Engineer: The target is the bacterial putative tautomerase YusQ: MPLTRIALRAGKPAEYRKALADGIQRSLVDTFNVPKDDMFMLITEHEPGNLIYDRHYLNIERSDDFVVIQLTVSNTRTLEQKKALYRRIVDELAESPGLRREDVFINLVEVEKENWSFGNGLCQYSRSSV

The starting nanobody, numbered sequentially along its chain, is: EVQLQASGGGLVQAGGSLRLSCAASGRRSRGRQKAWFRQAPGKEREFVTAIRWILGETSYTDSVKGRFTISRDNAKNTVYLEMNSLKPEDTAVYYCATRPGATLEELRDLDGYDYWGQGTQVTVSS

Computed backbone of the complex, before any changes:
């Protein structure tokens, strides 16, 4: 079950933001075996002064379309699955909404399964014997 | 797989108008950028205009600015080229093309396009 944060510059139309969310979800479904209805995403829009990034870090040319994607997931995937996820996200987003691969910044945050509480103050992934 | 079907070419007098259409089909065609290129006899294929599909931003080569307009019909997944004040120099085969991801400036680069329509002939008589 992933929690996804997407940060981008304000002013993109709703169709653009939906395409970002949908492309990331398809990537998670296909490379991380996420059930297709397991979707929790936050999209934050930033004025130019509130989204600050190095346009040339590691000799990658970034544009005003730069997007940060932070994914919090349980620590149950292999390095090969992570590499597949990164490639799939940029490939999906290049097709729709048409985002350059250079403008996609991904940070994956792994957590123990016990670090989730999906509601009611319960740890649903733990075995509750008491 | 994207398929592109261009139409609307023909013979027209100088100063006249034509509208080209390019219907796109295929599973991933709806988010891709679309462009028009043209190739006159004995010349290399050249950029005419492009649109960032979802964003709606457009780019034009200088020789067509103010005369040509690119537009889209999202429901029909179709890109159009309205050509007004046509000149004999506009005589060419017009091709539509698609590509994934690009800035507005990158849309001018012919090598970025991986799917091409068959082209439609535009002939402008003097």
């Amino acid at each position: 079950m992933p929690l996804t944060r997407i940060a981008l510059r304000a002013g993109k139309p709703a169709e653009y933001r939906k395409a970002l969310a949908d492309g990331i979800q398809r990537s998670l479904v296909d490379t991380f075996n996420v059930p297709k209805d397991d979707m929790f995403m936050l999209i934050t829009e930033h004025e130019p002064g509130n989204l600050i990034y190095d346009r040339h870090y590691l000799n990658i040319e970034r544009s005003d379309d730069f997007v940060v994607i932070q994914l919090t997931v349980s620590n149950t995937r292999t390095l090969e699955q992570k590499k597949a996820l990164y490639r799939r996200i940029v490939d999906e987003l290049a097709e729709s909404p048409g985002l350059r691969r250079e403008d996609v910044f991904i940070n994956l945050v792994e957590v123990e399964k016990e670090n989730w509480s999906f509601g009611n103050g319960l740890c649903q992934y733990s075995r509750s014997s008491v | 797989e994207v398929q592109l079907q261009a139409s609307g070419g023909g013979l027209v007098q100088a100063g006249g108008s034509l509208r080209l259409s390019c219907a796109a089909s295929g599973r991933r065609s709806r988010g891709r950028q679309k462009a028009w290129f043209r190739q006159a006899p004995g010349k290399e294929r050249e950029f005419v205009t492009a649109i960032r599909w979802i964003l709606g931003e457009t780019s034009y080569t200088d020789s067509v600015k103010g005369r040509f307009t690119i537009s889209r019909d999202n429901a029909k997944n179709t890109v159009y080229l309205e050509m007004n004040s046509l000149k004999p120099e506009d005589t060419a085969v017009y091709y539509c093309a698609t590509r994934p991801g690009a800035t507005l400036e990158e849309l001018r680069d012919l090598d970025g396009y991986d799917y091409w329509g068959q082209g439609t002939q535009v002939t402008v008589s003097s």

Analyst: Every effect comes from comparing predicted interfaces, so structures and outcomes alike are computed rather than measured.

Engineer: The first candidate is K34R, at a CDR1 lysine with no steady target contact. How does it fare?

Analyst: It scores about level with the start, so Lys34 stays. Arginine finds no lasting partner either, and keeping the same charge there probably changes little.

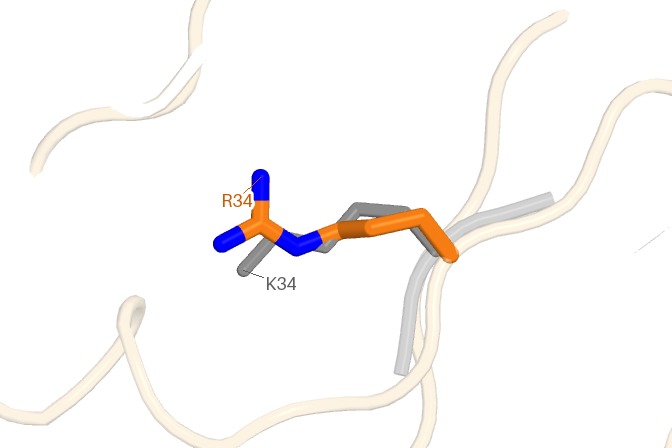
K34R, with the old side chain gray and the new one orange; target residues, blue in close-ups, are too distant to appear here. In every panel, a dashed line is a polar contact in that particular model; the text follows the consensus of the predictions, so the two can differ.

Engineer: What about E105R? Glu105, in CDR3, also lacks a regular partner on the target.

Analyst: This scores above the start and becomes the running best. Arg105 makes no consistent contact either, so the contacts don't explain why reversing the charge helps.

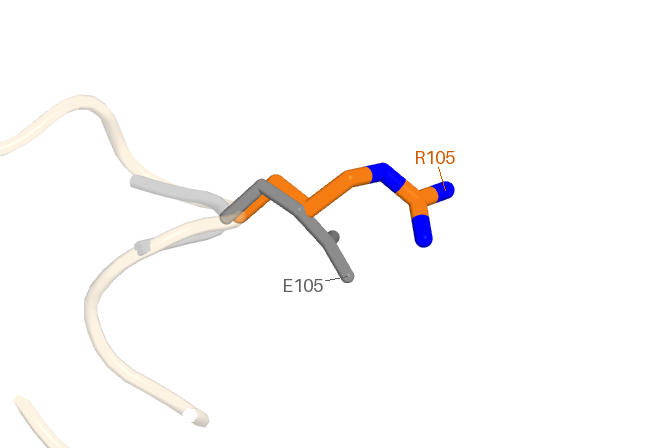
E105R, with no target residue near enough to draw.

Engineer: Next is R28H/R52Y. Arg28 in CDR1 forms a salt bridge with target Glu92, and Arg52 in CDR2 forms one with target Asp65.

Analyst: The pair scores far below the running best and is dropped. The binder can no longer be placed reliably. Losing positive charges opposite acidic residues may be responsible, though the two effects can't be separated.

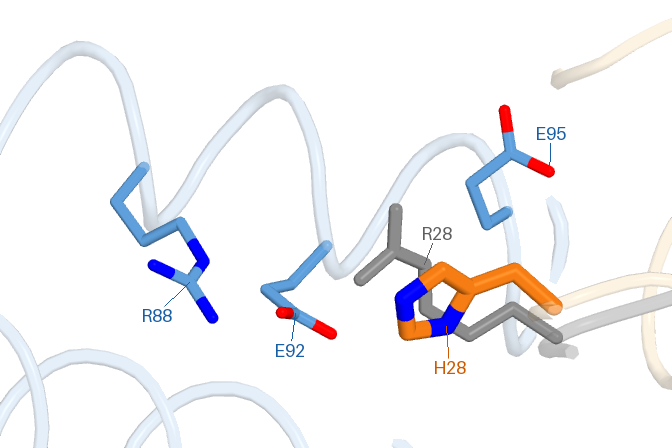
R28H laid onto the earlier design's pose, with target Arg88, Glu92 and Glu95.

Engineer: And P100M? The binder's Pro100, in CDR3, rests against target Ala94.

Analyst: Methionine scores far below proline, which stays. The binding arrangement becomes uncertain. Proline restricts the backbone, so its ring may hold this loop in a suitable shape.

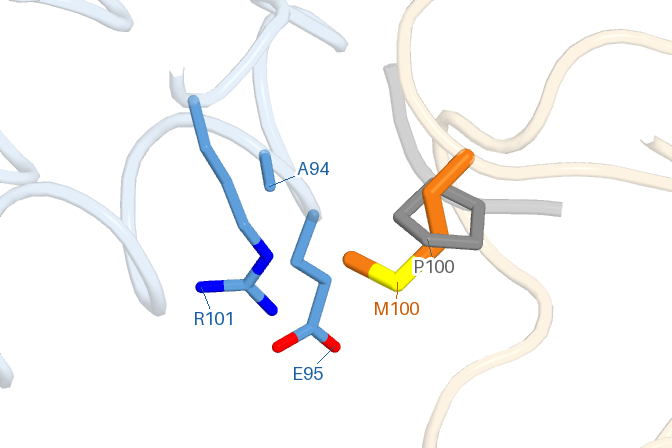
P100M beside target Ala94, Glu95 and Arg101.

Engineer: What does L55Y do? Leu55, in CDR2, lies against target Tyr16.

Analyst: It scores far below the running best, so leucine is kept. No dependable complex emerges. Perhaps the larger ring and its hydroxyl fit poorly where leucine meets the target's aromatic side chain.

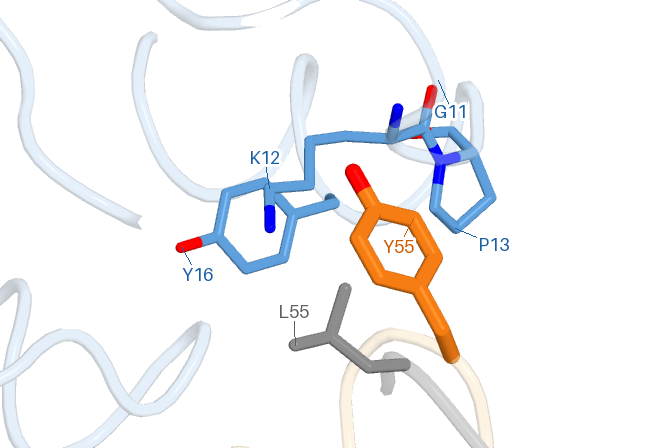
L55Y overlaid on the earlier design's pose, with target Lys12, Pro13 and Tyr16.

Engineer: Then G31N, in CDR1. Gly31 only grazes the target from Glu95 through Gly98.

Analyst: That candidate scores above the running best and replaces it. Asn31 sits against target Ser96 and hydrogen-bonds to it. This plausibly outweighs a loss nearby, where binder Gln33 gives up its hydrogen bond to the backbone of target Gly98.

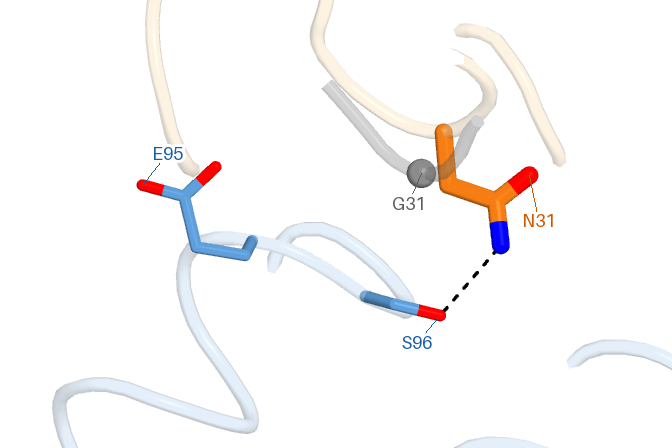
G31N with target Glu95 and Ser96.

Engineer: How about R28G/I54L? Arg28 bonds to both the side chain and backbone of target Glu92, but lies near the target's positive Arg26. Ile54, in CDR2, nestles against target Glu15, Tyr16 and Pro97.

Analyst: It scores roughly even with the running best and isn't carried forward. Leu54 keeps the same partners, while Gly28 just brushes target Glu95. The Glu92 salt bridge thus looks dispensable here, possibly because a repulsion disappears with it.

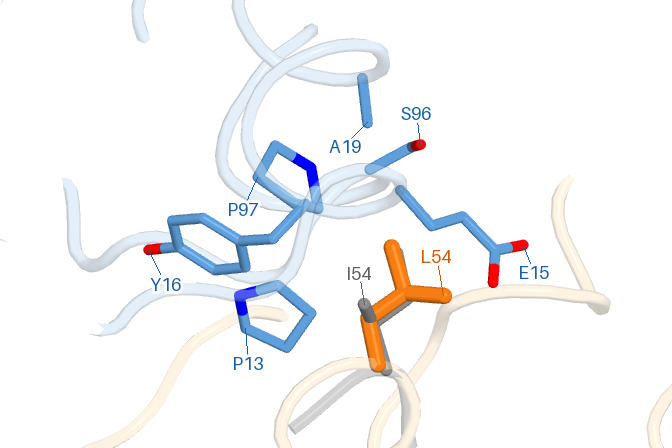
I54L among target Glu15, Tyr16 and Pro97.

Engineer: S29G/Q33H changes CDR1 twice. Ser29 has no stable contact, and Gln33 now only skims target Pro97 and Gly98.

Analyst: Together they score above the running best, and both are kept. His33 lies against target Gly98 and restores the hydrogen bond to its backbone. Gly29 lightly touches target Glu95, and binder Arg28 is no longer close to target Arg26. The restored bond is a plausible cause, but neither substitution is seen alone.

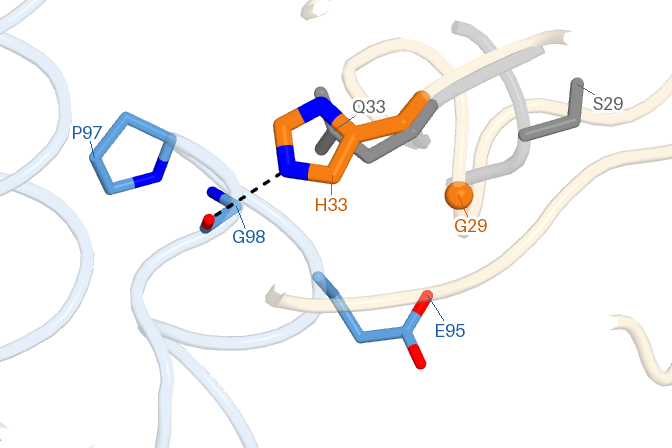
S29G/Q33H with target Glu95, Pro97 and Gly98.

Engineer: What happens with I54F/E106Y? Ile54 contacts target Glu15, Tyr16 and Pro97, while Glu106 in CDR3 leans on target Arg100 and forms a salt bridge with it.

Analyst: This scores far below the running best and is set aside. The prediction settles on no trustworthy placement. Phenylalanine may crowd its site, and tyrosine lacks the charge for the salt bridge; either could matter.

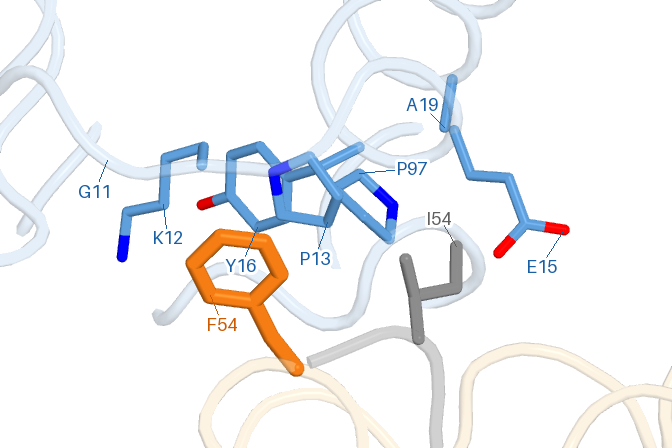
I54F among target Pro13, Glu15, Tyr16, Ala19 and Pro97.

Engineer: And N31G/T103I? Asn31 has its hydrogen bond to target Ser96, and Thr103 in CDR3 sits against target Arg100.

Analyst: The combination scores above the running best and takes over. Gly31 now makes a backbone-to-backbone hydrogen bond with target Glu95, Ile103 stays against target Arg100, and binder Leu55 gains contact with target Lys12. Isoleucine may suit the nonpolar stretch of arginine's side chain, though the credit can't be divided. Since asparagine earlier scored above glycine, the preference at 31 may depend on its neighbors, or T103I may offset a cost.

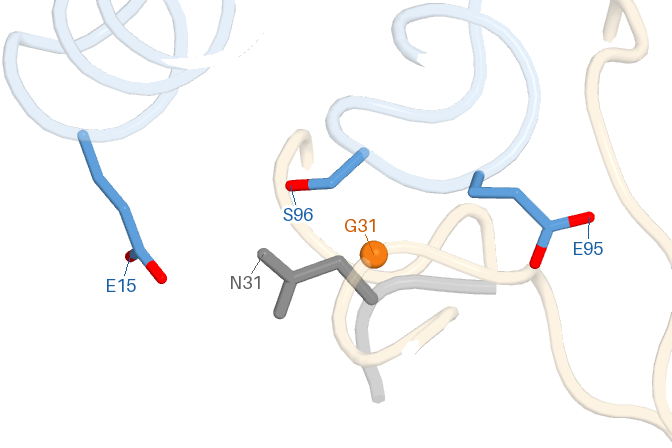
N31G with target Glu15, Glu95 and Ser96.

Engineer: Next comes G31A/R32K. Both CDR1 residues hydrogen-bond through their backbones to target Glu95, and Arg32 also presses against it and forms a salt bridge.

Analyst: It scores far below the running best, so neither is kept. Lys32 retains the salt bridge and Ala31 touches target Ser96, but both backbone bonds vanish, as do the packing against target Glu95 and binder Leu55's contact with target Lys12. Charge alone apparently can't replace that close fit.

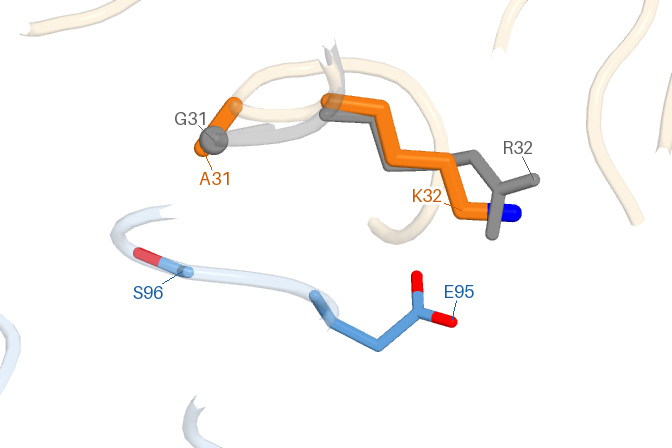
G31A/R32K beside target Glu95 and Ser96.

Engineer: What of A102W/E106D, in CDR3? Ala102 shares a backbone hydrogen bond with target Gly98, and Glu106 pairs with target Arg100.

Analyst: The running best stands, as this scores far below it. The modelled complex is too uncertain to read contacts from. Tryptophan's bulk could push the backbones apart, or the shorter aspartate could fall short of the arginine.

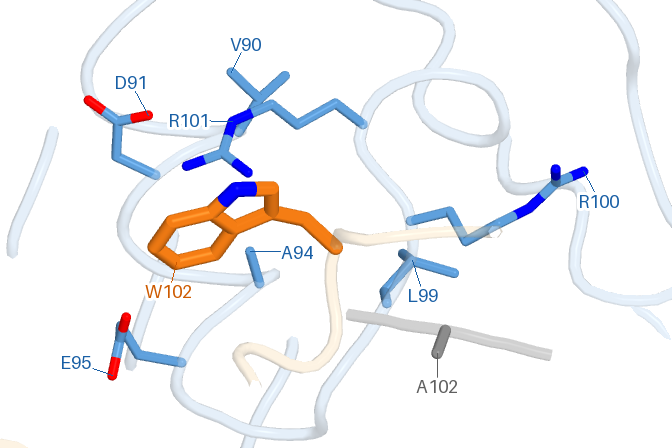
A102W laid onto the earlier design's pose, with target Ala94, Leu99, Arg100 and Arg101.

Engineer: How does H33F/E106L do? His33 touches target Gly98 and bonds to its backbone; Glu106 has the salt bridge to target Arg100.

Analyst: It scores far below the running best and is discarded, with no reliable docking predicted. Neither nonpolar side chain can make its predecessor's polar interaction, which may explain the drop, though their shares are unknown.

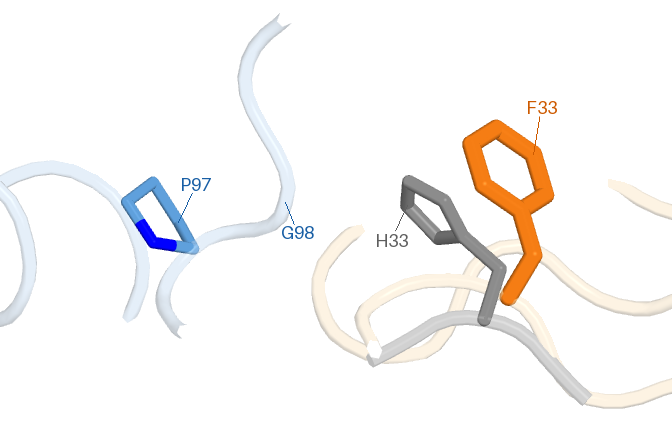
H33F overlaid on the earlier design's pose, with target Pro97 and Gly98.

Engineer: And G29R/R52Y? Gly29 has only glancing contact with target Glu95, while Arg52 pairs with target Asp65.

Analyst: Scoring far below the running best, it is also dropped. Where the binder sits is unclear. Both candidates containing R52Y fare this way, which suggests the Asp65 salt bridge matters, although each carries another substitution.

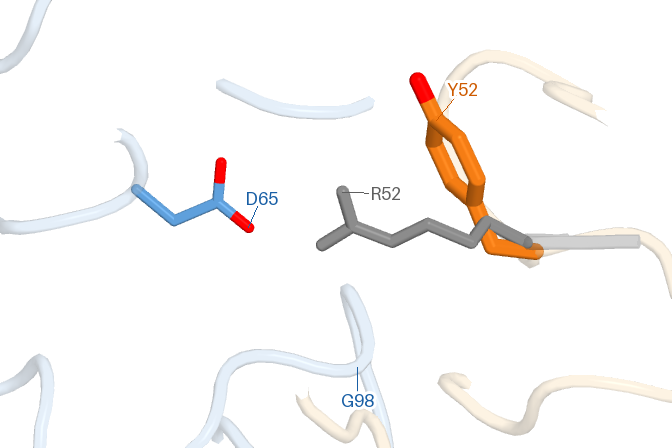
R52Y laid onto the earlier design's pose, with target Asp65 and Gly98.

Engineer: What about G101S? Gly101, in CDR3, hydrogen-bonds backbone to backbone with target Ala94.

Analyst: Serine scores far below glycine, which stays. No convincing arrangement is predicted. This close approach may leave no room for a side chain, or may need backbone angles that glycine adopts most easily.

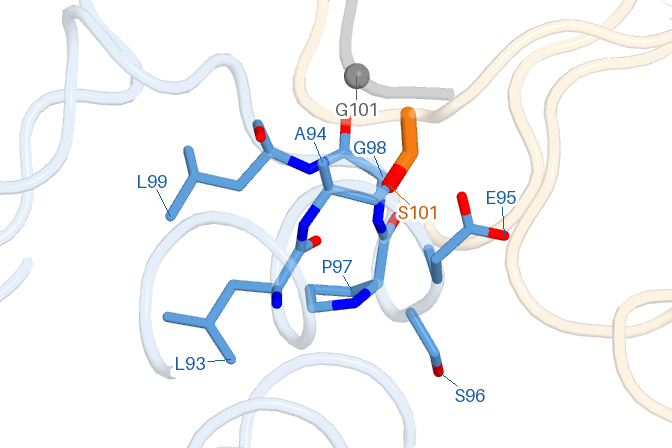
G101S overlaid on the earlier design's pose, with target Leu93 through Leu99.

Engineer: And P100A, at the binder proline that rests against target Ala94?

Analyst: It scores far below the running best, so proline remains. The binder's position is again unresolved. With small alanine faring like the longer methionine, proline's ring and backbone constraint probably matter more than size.

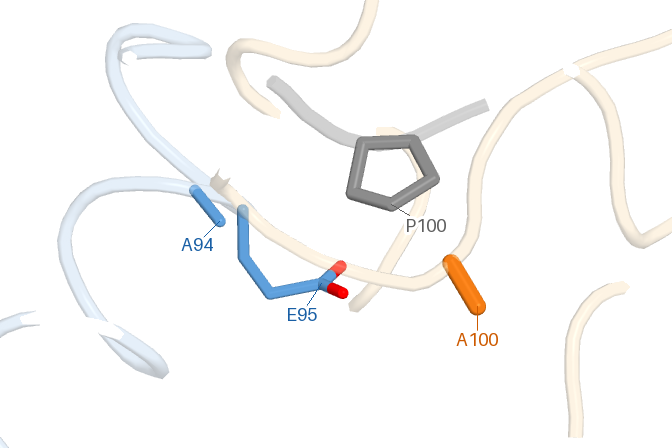
P100A beside target Ala94 and Glu95.

Engineer: Which design is best overall?

Analyst: The one carrying S29G/Q33H/T103I/E105R, with position 31 back at glycine. It scores far above the start, and its interface is predicted with confidence: EVQLQASGGGLVQAGGSLRLSCAASGRRGRGRHKAWFRQAPGKEREFVTAIRWILGETSYTDSVKGRFTISRDNAKNTVYLEMNSLKPEDTAVYYCATRPGAILRELRDLDGYDYWGQGTQVTVSS

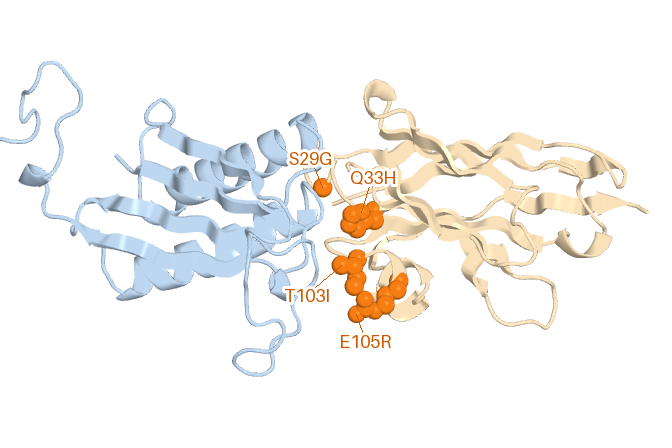
The whole final complex, with the target pale blue, the binder pale orange and side chains that differ from the start as orange spheres.

Engineer: So what does this target want from a binder?

Analyst: The predictions favor close hydrogen bonding to the target's backbone from Ala94 to Gly98. In CDR1, Gly31 and Arg32 bond to target Glu95, with the arginine adding a salt bridge, and His33 bonds to target Gly98. In CDR3, Gly101 and Ala102 bond to target Ala94 and Gly98, probably helped by the rigid Pro100.

Around that core, they favor complementary charges: binder Arg52 opposite target Asp65, and binder Glu106 opposite target Arg100. Medium-sized aliphatic side chains suit the packing sites, with binder Ile103 against target Arg100 and binder Ile54 and Leu55 around target Tyr16; leucine also seems tolerated at 54. Framework Asn74 adds a hydrogen bond to target Glu15, and binder Arg105 is favored without any steady contact.

The clearest things to avoid in the binder are replacing Pro100, adding a side chain at 101 and putting tyrosine at 55. On the weaker evidence of paired substitutions, the predictions also disfavor aromatic bulk at 54 or 102, altering Gly31 and Arg32 together, a nonpolar ring at 33, and giving up Arg52 or Glu106.